# Side-chain substitutions in a nanobody against a Bacillaceae nucleotidyltransferase

The site on this Bacillaceae nucleotidyltransferase mixes exposed aromatic and aliphatic side chains with charged ones, mostly acidic, across helices and an adjoining loop. A binder has to cover the nonpolar patches without burying a charge that lacks a partner. Every structure and binding outcome here comes from computation, and none from experiment.

Target sequence: MKNNSVQQPNLASSDRNDILAYLKHIIKDELKENACNVYLFGSWARNEEKRTSDIDIAIDSKNILSEKCWVEISERIEESYLPYRVDIINLSNTSEAIKEKVMKEGILWKD

Starting nanobody: QVQLQESGGGLVQPGGSLRLSCAASGSIRSLYSVGWYRQAPGKQREQVATIDFDGDTKYADSVKGRFTISRDNAKNTVYLQMNSLKPEDTAVYYCNARRGFSRSSEGDSWGQGTQVTVSS

Computed backbone of the complex, before any changes:
């Protein structure tokens, strides 16, 4: 019997792919009528995620996305029962450090 | 909570065809997967066909080449086309929807079932 501190589950490679594929589907579906680019970045883009790692998403949109749009995305992600917190940022309103991070390691999900 | 209503069951001769429909009360684009299961008298419920959010389909070996699952996202409807029906296909057919990534069976929605009888 292992104690709880050593029994934290590790994601299987297939579970990782399924999580990302489903999250990608949600975001693309909600943004299909918007002129924007969407990137996965951060530890998940580098294949370095931990159990506690947020999934980091950047949106680069010409127009400010409406409050209703943000609420709908958030609600669908919550209803998906994904076992990770998703952090979505507006690339236009972020630091140069984050922009450089997205440019360096970002994986394009939507164009 | 999505609600599911099946239709299209009935009595058919061996070699015949039926098309089952499953109308969902909400958007099926938001579901992780939808599908069909069946249960014959005295047997356990078994998977017949599923289609996931990405369009991947899976079929029971016993129905491959004879049954086709499809969906119409605009109509929020899932279909099962059943061709070359055999007496062994006689069962109650249930529509199933899995809402999210969760592996818990409590996240599934089930229809009431529709009887398919293939008379010999």
């Amino acid at each position: 019997m292992k104690n709880n501190s050593v029994q934290q589950p590790n994601l299987a490679s297939s579970d990782r792919n399924d999580i990302l594929a489903y999250l990608k589907h949600i975001i693309k579906d909600e943004l299909k009528e918007n002129a924007c680019n969407v990137y996965l970045f951060g530890s998940w883009a580098r294949n370095e995620e931990k159990r506690t790692s947020d999934i980091d998403i950047a949106i680069d949109s010409k127009n400010i996305l409406s409050e209703k749009c943000w609420v709908e995305i958030s609600e669908r992600i919550e209803e998906s029962y994904l076992p990770y917190r998703v952090d979505i940022i507006n690339l236009s309103n972020t630091s140069e450090a984050i922009k450089e991070k997205v440019m360096k390691e970002g994986i394009l999900w939507k164009d | 909570q999505v609600q599911l209503q099946e239709s299209g069951g009935g009595l058919v001769q061996p070699g015949g065809s039926l098309r089952l429909s499953c109308a969902a009360s909400g958007s099926i684009r938001s579901l992780y997967s939808v599908g069909w299961y069946r249960q014959a008298p005295g047997k356990q419920r078994e998977q017949v066909a599923t289609i996931d959010f990405d369009g991947d389909t899976k079929y029971a070996d016993s129905v491959k080449g004879r049954f086709t699952i499809s969906r119409d996202n605009a109509k929020n409807t899932v279909y099962l086309q059943m061709n070359s029906l055999k007496p062994e296909d006689t069962a109650v057919y249930y529509c199933n929807a899995r809402r999210g990534f969760s592996r818990s069976s409590e996240g599934d929605s089930w229809g009431q079932g529709t009887q398919v009888t293939v008379s010999s």

Numbering is sequential along each chain and follows no antibody scheme. The nanobody meets the target through its binding loops, CDR1, CDR2 and CDR3. Each candidate is built from the best design so far and compared with it. Substituted residues always belong to the binder.

## Y32→E

Y32 in CDR1 rests against target Y22. With glutamate in its place, predicted affinity falls sharply, and the candidate has no reliable placement on the target. Losing ring contact while bringing a negative charge toward target D18 is a plausible cause.

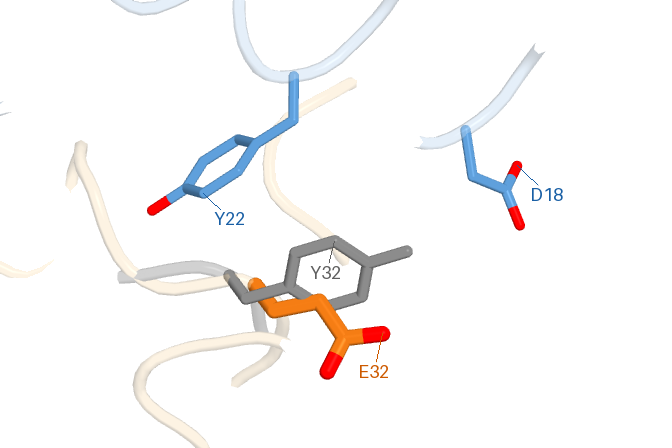
Y32→E laid onto the earlier pose near target D18 and Y22, with the old side chain gray, the new one orange and target residues blue. The close-ups each come from a single predicted structure, whose polar contacts are dashed; the description keeps to bonds found in a majority of the models.

## G100→R

G100 in CDR3 only grazes target Y22, S80 and Y81. The arginine candidate is expected to be a much weaker binder. Its pose is uncertain, but the loop may need glycine's small size or backbone freedom to sit this close.

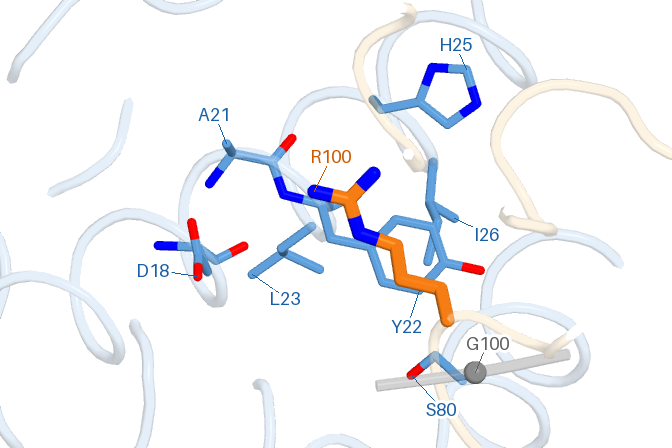
G100→R laid onto the earlier pose, among target residues including Y22, H25 and S80.

## S30→E

S30 in CDR1 hydrogen-bonds to target Y22 through its backbone. Glutamate leaves predicted affinity about the same. The backbone bond survives, and the side chain lies against target R76 without forming a salt bridge. Target acids nearby may offset any attraction.

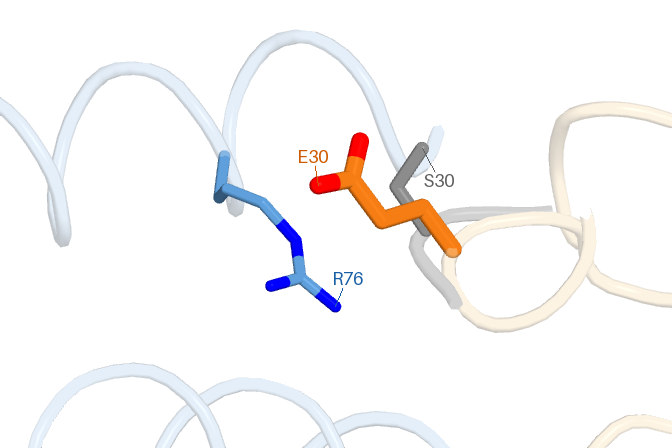
S30→E beside target R76.

## R103→K

R103 in CDR3 forms a salt bridge with target D15. The change to lysine is computed to be roughly neutral. K103 makes no lasting contact, which suggests that the original bridge contributes little.

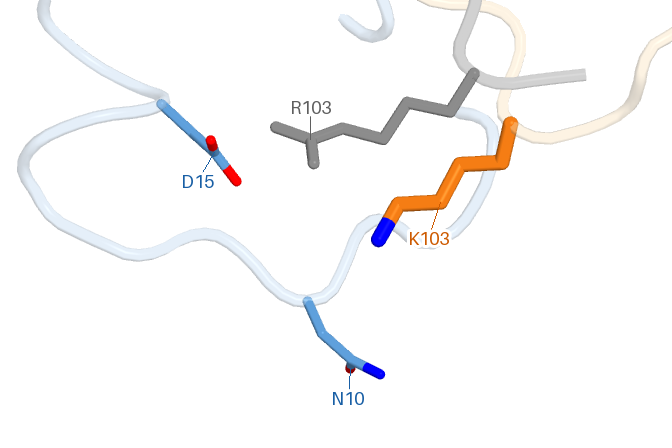
R103→K with target N10 and D15.

## L31→W

L31 in CDR1 brushes target Y22. Predicted affinity is essentially unchanged with tryptophan. The larger ring also only skims Y22, so its extra surface apparently goes unused.

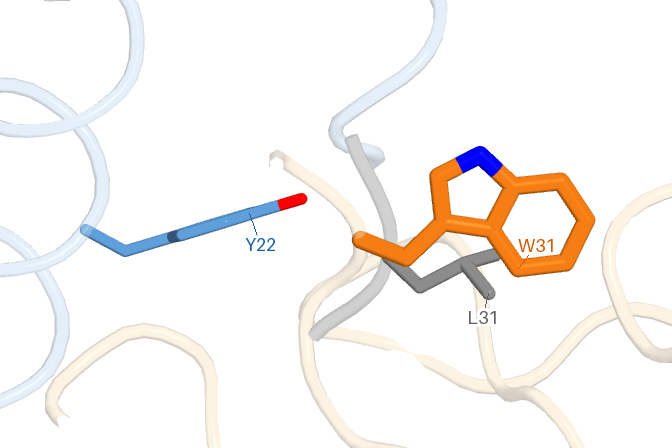
L31→W near target Y22.

## R99→Q

R99 in CDR3 makes a backbone hydrogen bond to target Y22. The glutamine candidate is expected to bind about equally well. Q99 has only light contact with target Y22, E79 and Y81, so neither the charge nor that bond seems essential.

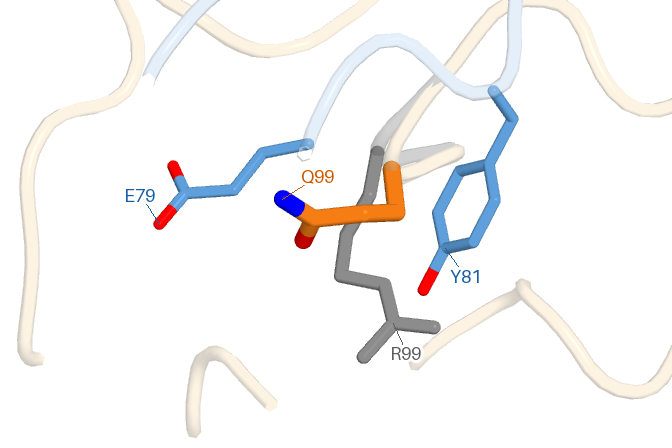
R99→Q near target E79 and Y81.

## F53→V

F53 in CDR2 lies across target A21, Y22 and H25. Valine is computed to be strongly unfavorable, and no dependable pose emerges. Although still hydrophobic, it is probably too short to cover this stretch of helix. The starting design remains the best so far.

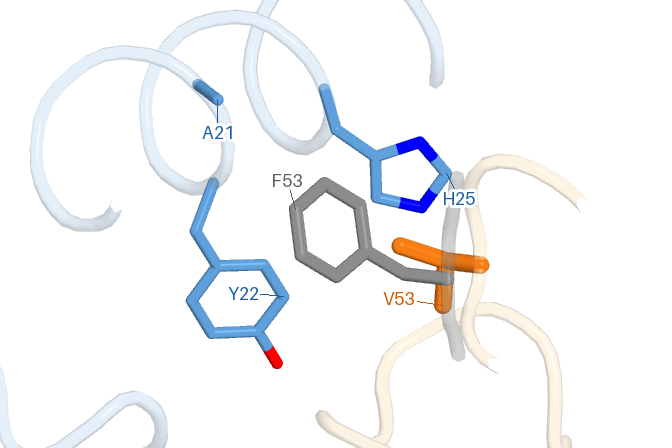
F53→V laid onto the earlier pose at target A21, Y22 and H25.

## D52→F/F101→P/S102→R

D52 in CDR2 has no regular partner. In CDR3, F101 contacts target D18, I19, Y22, L82 and P83 and shares a backbone hydrogen bond with S80, while S102 rests on target Y81. Predicted affinity is higher with the three substitutions, and all are carried forward.

The pose shifts. P101 sits against target D18, I19 and L82, and R102 forms a salt bridge with D15 and leans on P83, while F52 still lacks a partner. Binder Y32 and E106 gain backbone hydrogen bonds to target Y22 and Y81, respectively. Proline may stiffen the loop in a useful shape, but no single substitution can be credited.

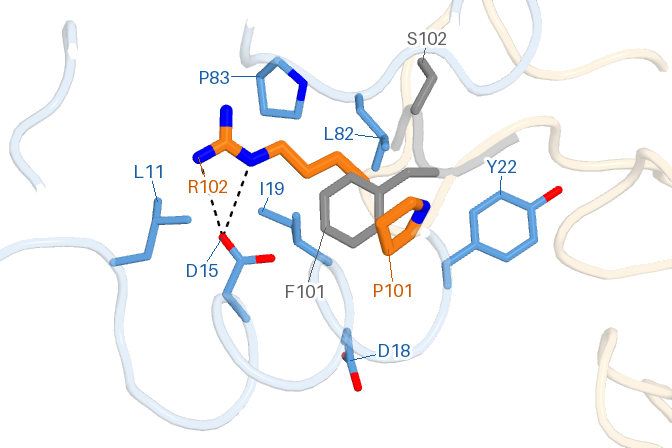
F101→P and S102→R among target residues including D15, I19, L82 and P83.

## R99→T

In the new pose, R99 lies against target Y81. Threonine makes little difference to predicted affinity. T99 hydrogen-bonds to the backbone of target E79, while binder E106 loses its bond to Y81, and the two changes may cancel.

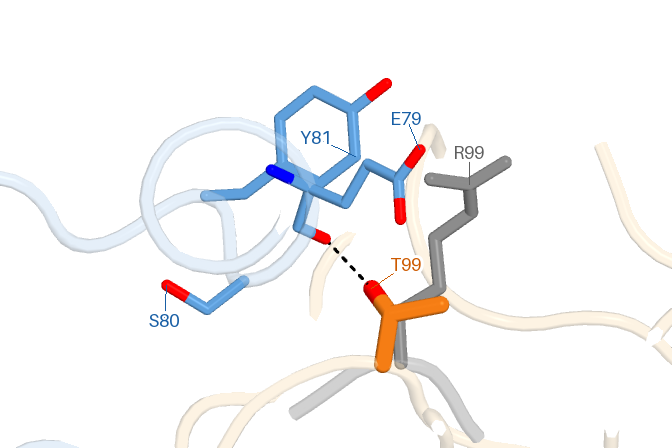
R99→T with target E79, S80 and Y81.

## S30→R

S30 still holds target Y22 through a backbone hydrogen bond. With arginine, predicted affinity rises sharply, and this becomes the best design so far.

R30 keeps that bond, forms salt bridges with target E72 and E79, and lies along target R76 despite their like charges. Binder P101 gains contact with Y22, and E106 loses its hydrogen bond to Y81. Pairing with two acids likely outweighs the repulsion, an option that neither serine nor glutamate offers.

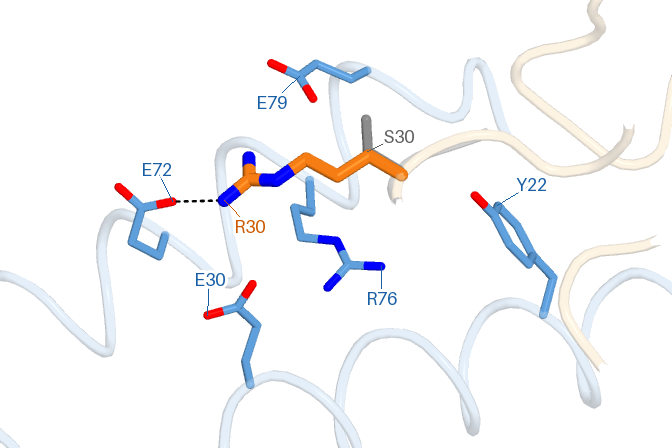
S30→R with target Y22, E30, E72, R76 and E79.

## G100→H/P101→W/G107→A

In CDR3, G100 skims target Y22 and S80, P101 nestles against D18, I19, Y22 and L82, and G107 grazes Y81. This candidate is expected to be a far weaker binder, and its placement is unreliable. All three substitutions add bulk, so crowding is plausible, though their effects cannot be separated.

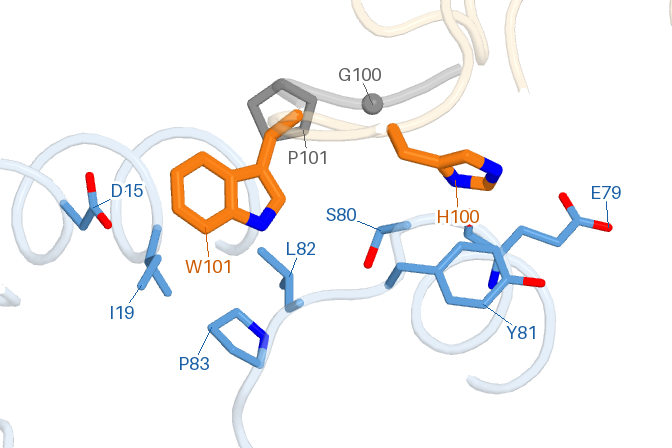
P101→W and G100→H among target residues including I19, S80, Y81 and L82.

## L31→I/R99→Q/S105→P

L31 lightly touches target Y22, R99 rests on target Y81, and S105 in CDR3 has no stable contact. Predicted affinity is much lower, with no trustworthy pose. The old contacts do not explain the loss. R99→Q alone is neutral in the starting design, so a proline distorting CDR3 or a branched residue disturbing CDR1 is possible, but neither is isolated.

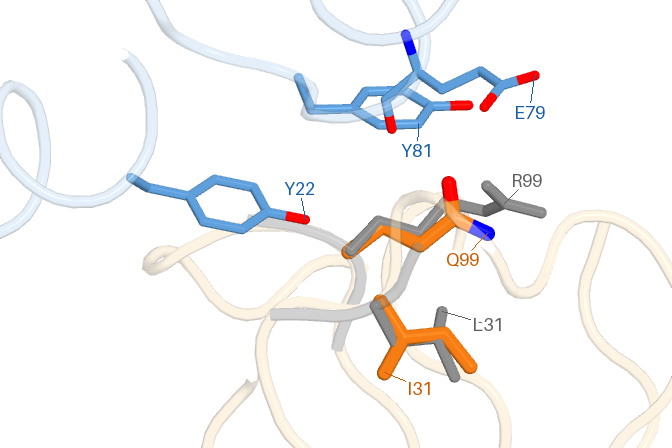
R99→Q and L31→I laid onto the earlier pose near target Y22, E79 and Y81.

## G100→L

G100 makes only glancing contact with target Y22 and S80. Leucine is computed to be highly unfavorable and leaves the pose unresolved. A nonpolar side chain thus fares like a charged one, which points to limited space or backbone geometry as the constraint.

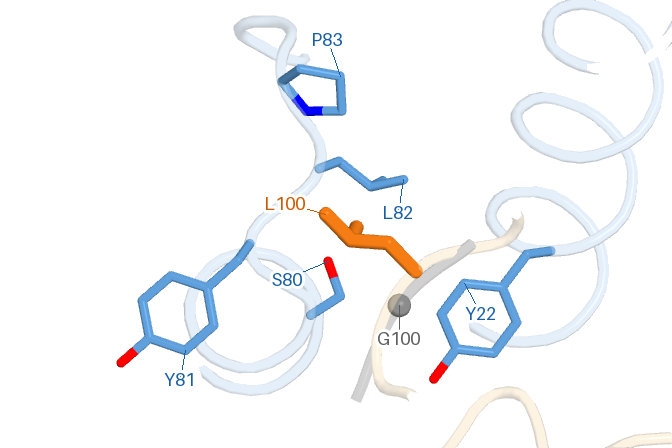
G100→L with target Y22, S80, Y81, L82 and P83.

## L31→S/Y32→E/E106→G

L31 skirts target Y22, Y32 presses against it, and E106 in CDR3 lies on target Y81. Together the substitutions cause predicted affinity to fall steeply, and no credible pose remains. Y32→E alone is similarly costly in the starting design and may suffice here, leaving the other two effects unknown.

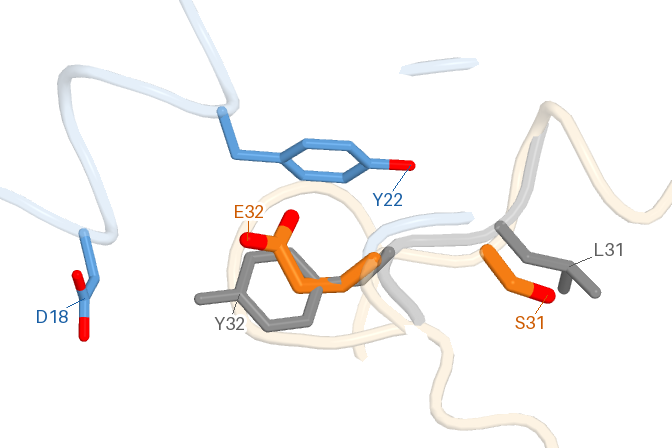
Y32→E and L31→S laid onto the earlier pose near target D18 and Y22.

## R102→V

R102 pairs with target D15 and leans on P83. The valine candidate is expected to be a stronger binder and is carried forward. V102 gives up the salt bridge but fits against target I19 and P83. A compact hydrophobic group probably suits this patch better than a long, flexible, charged one.

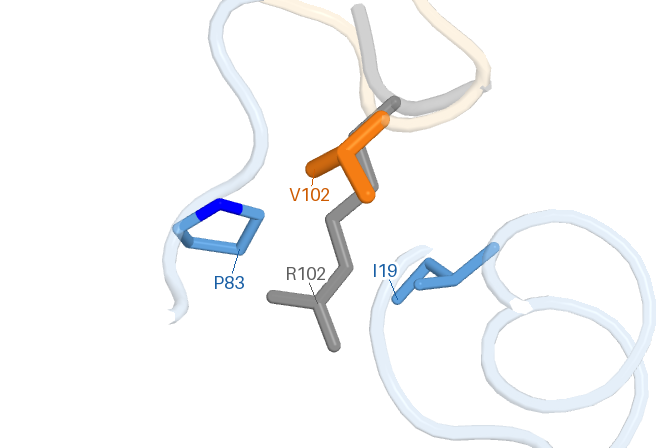
R102→V at target I19 and P83, with the old binder laid onto the new pose.

## R103→P

R103 now has no consistent target contact. Predicted affinity holds roughly level with proline, and the substitution is not kept. P103 brushes target V6 and Q7, binder S104 gains contact with Y81, and F53 loses contact with A21. As with lysine, the position appears peripheral.

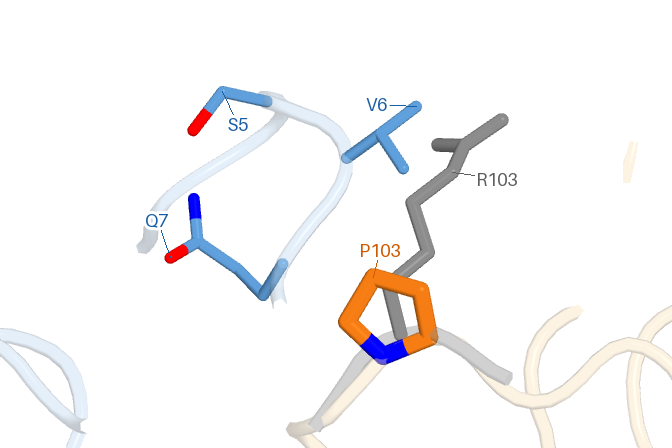
R103→P near target S5, V6 and Q7.

## R99→N

R99 rests on target Y81. Asparagine is computed to be about neutral, so arginine stays. N99 retains the Y81 contact and hydrogen-bonds to the backbone of target E79. That bond may merely replace what the longer side chain provides.

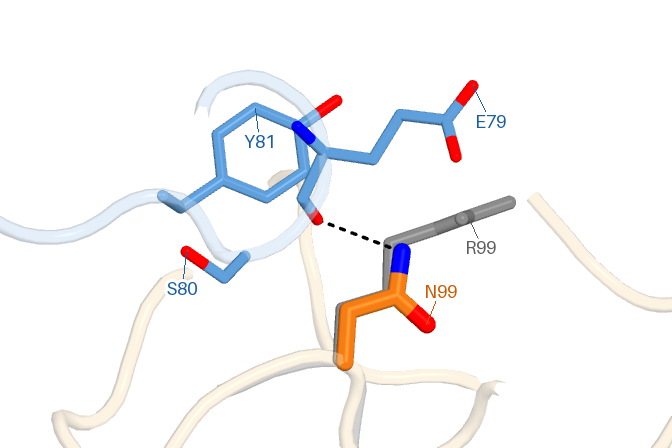
R99→N with target E79, S80 and Y81.

## The resulting complex

The best design overall carries S30→R/D52→F/F101→P/S102→V. Its predicted affinity is far higher than that of the starting nanobody, and its interface is modelled with confidence.

Final sequence: QVQLQESGGGLVQPGGSLRLSCAASGSIRRLYSVGWYRQAPGKQREQVATIFFDGDTKYADSVKGRFTISRDNAKNTVYLQMNSLKPEDTAVYYCNARRGPVRSSEGDSWGQGTQVTVSS

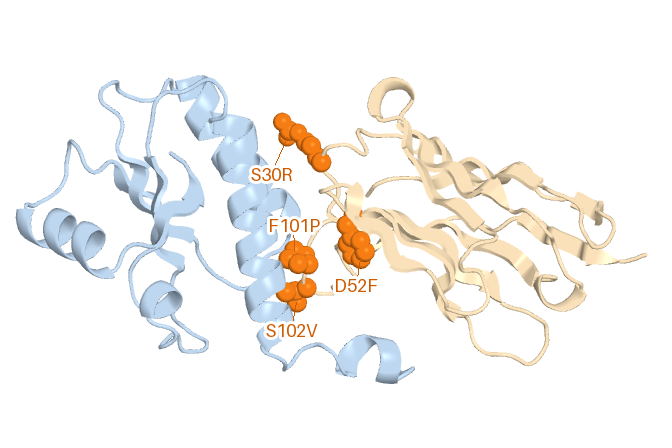
The whole final complex, with the target pale blue, the binder pale orange and side chains that differ from the start as orange spheres.

## What the predictions favor at this site

The interface centers on target Y22 and its helix. The predictions favor aromatic side chains at binder positions 32 and 53, with Y32 against Y22 and F53 spanning A21, Y22 and H25. They also favor arginine at binder position 30, where it reaches target E72 and E79. Binder R29 adds a salt bridge to target D29, although its contribution is untested.

In CDR3, the favored arrangement is glycine at 100 followed by compact nonpolar residues over target I19, L82 and P83. Valine at 102 is supported by a single substitution, whereas P101, like F52 in CDR2, enters only as part of a group. Binder R99 and E106 flank target Y81. Position 99 accepts several polar side chains, and 103 tolerates lysine or proline.

The changes to avoid are a bulky side chain at 100, glutamate at 32 and shrinking F53 to valine. Salt bridges need judging case by case: those to target E72 and E79 accompany a large predicted gain, while those to D15 appear dispensable.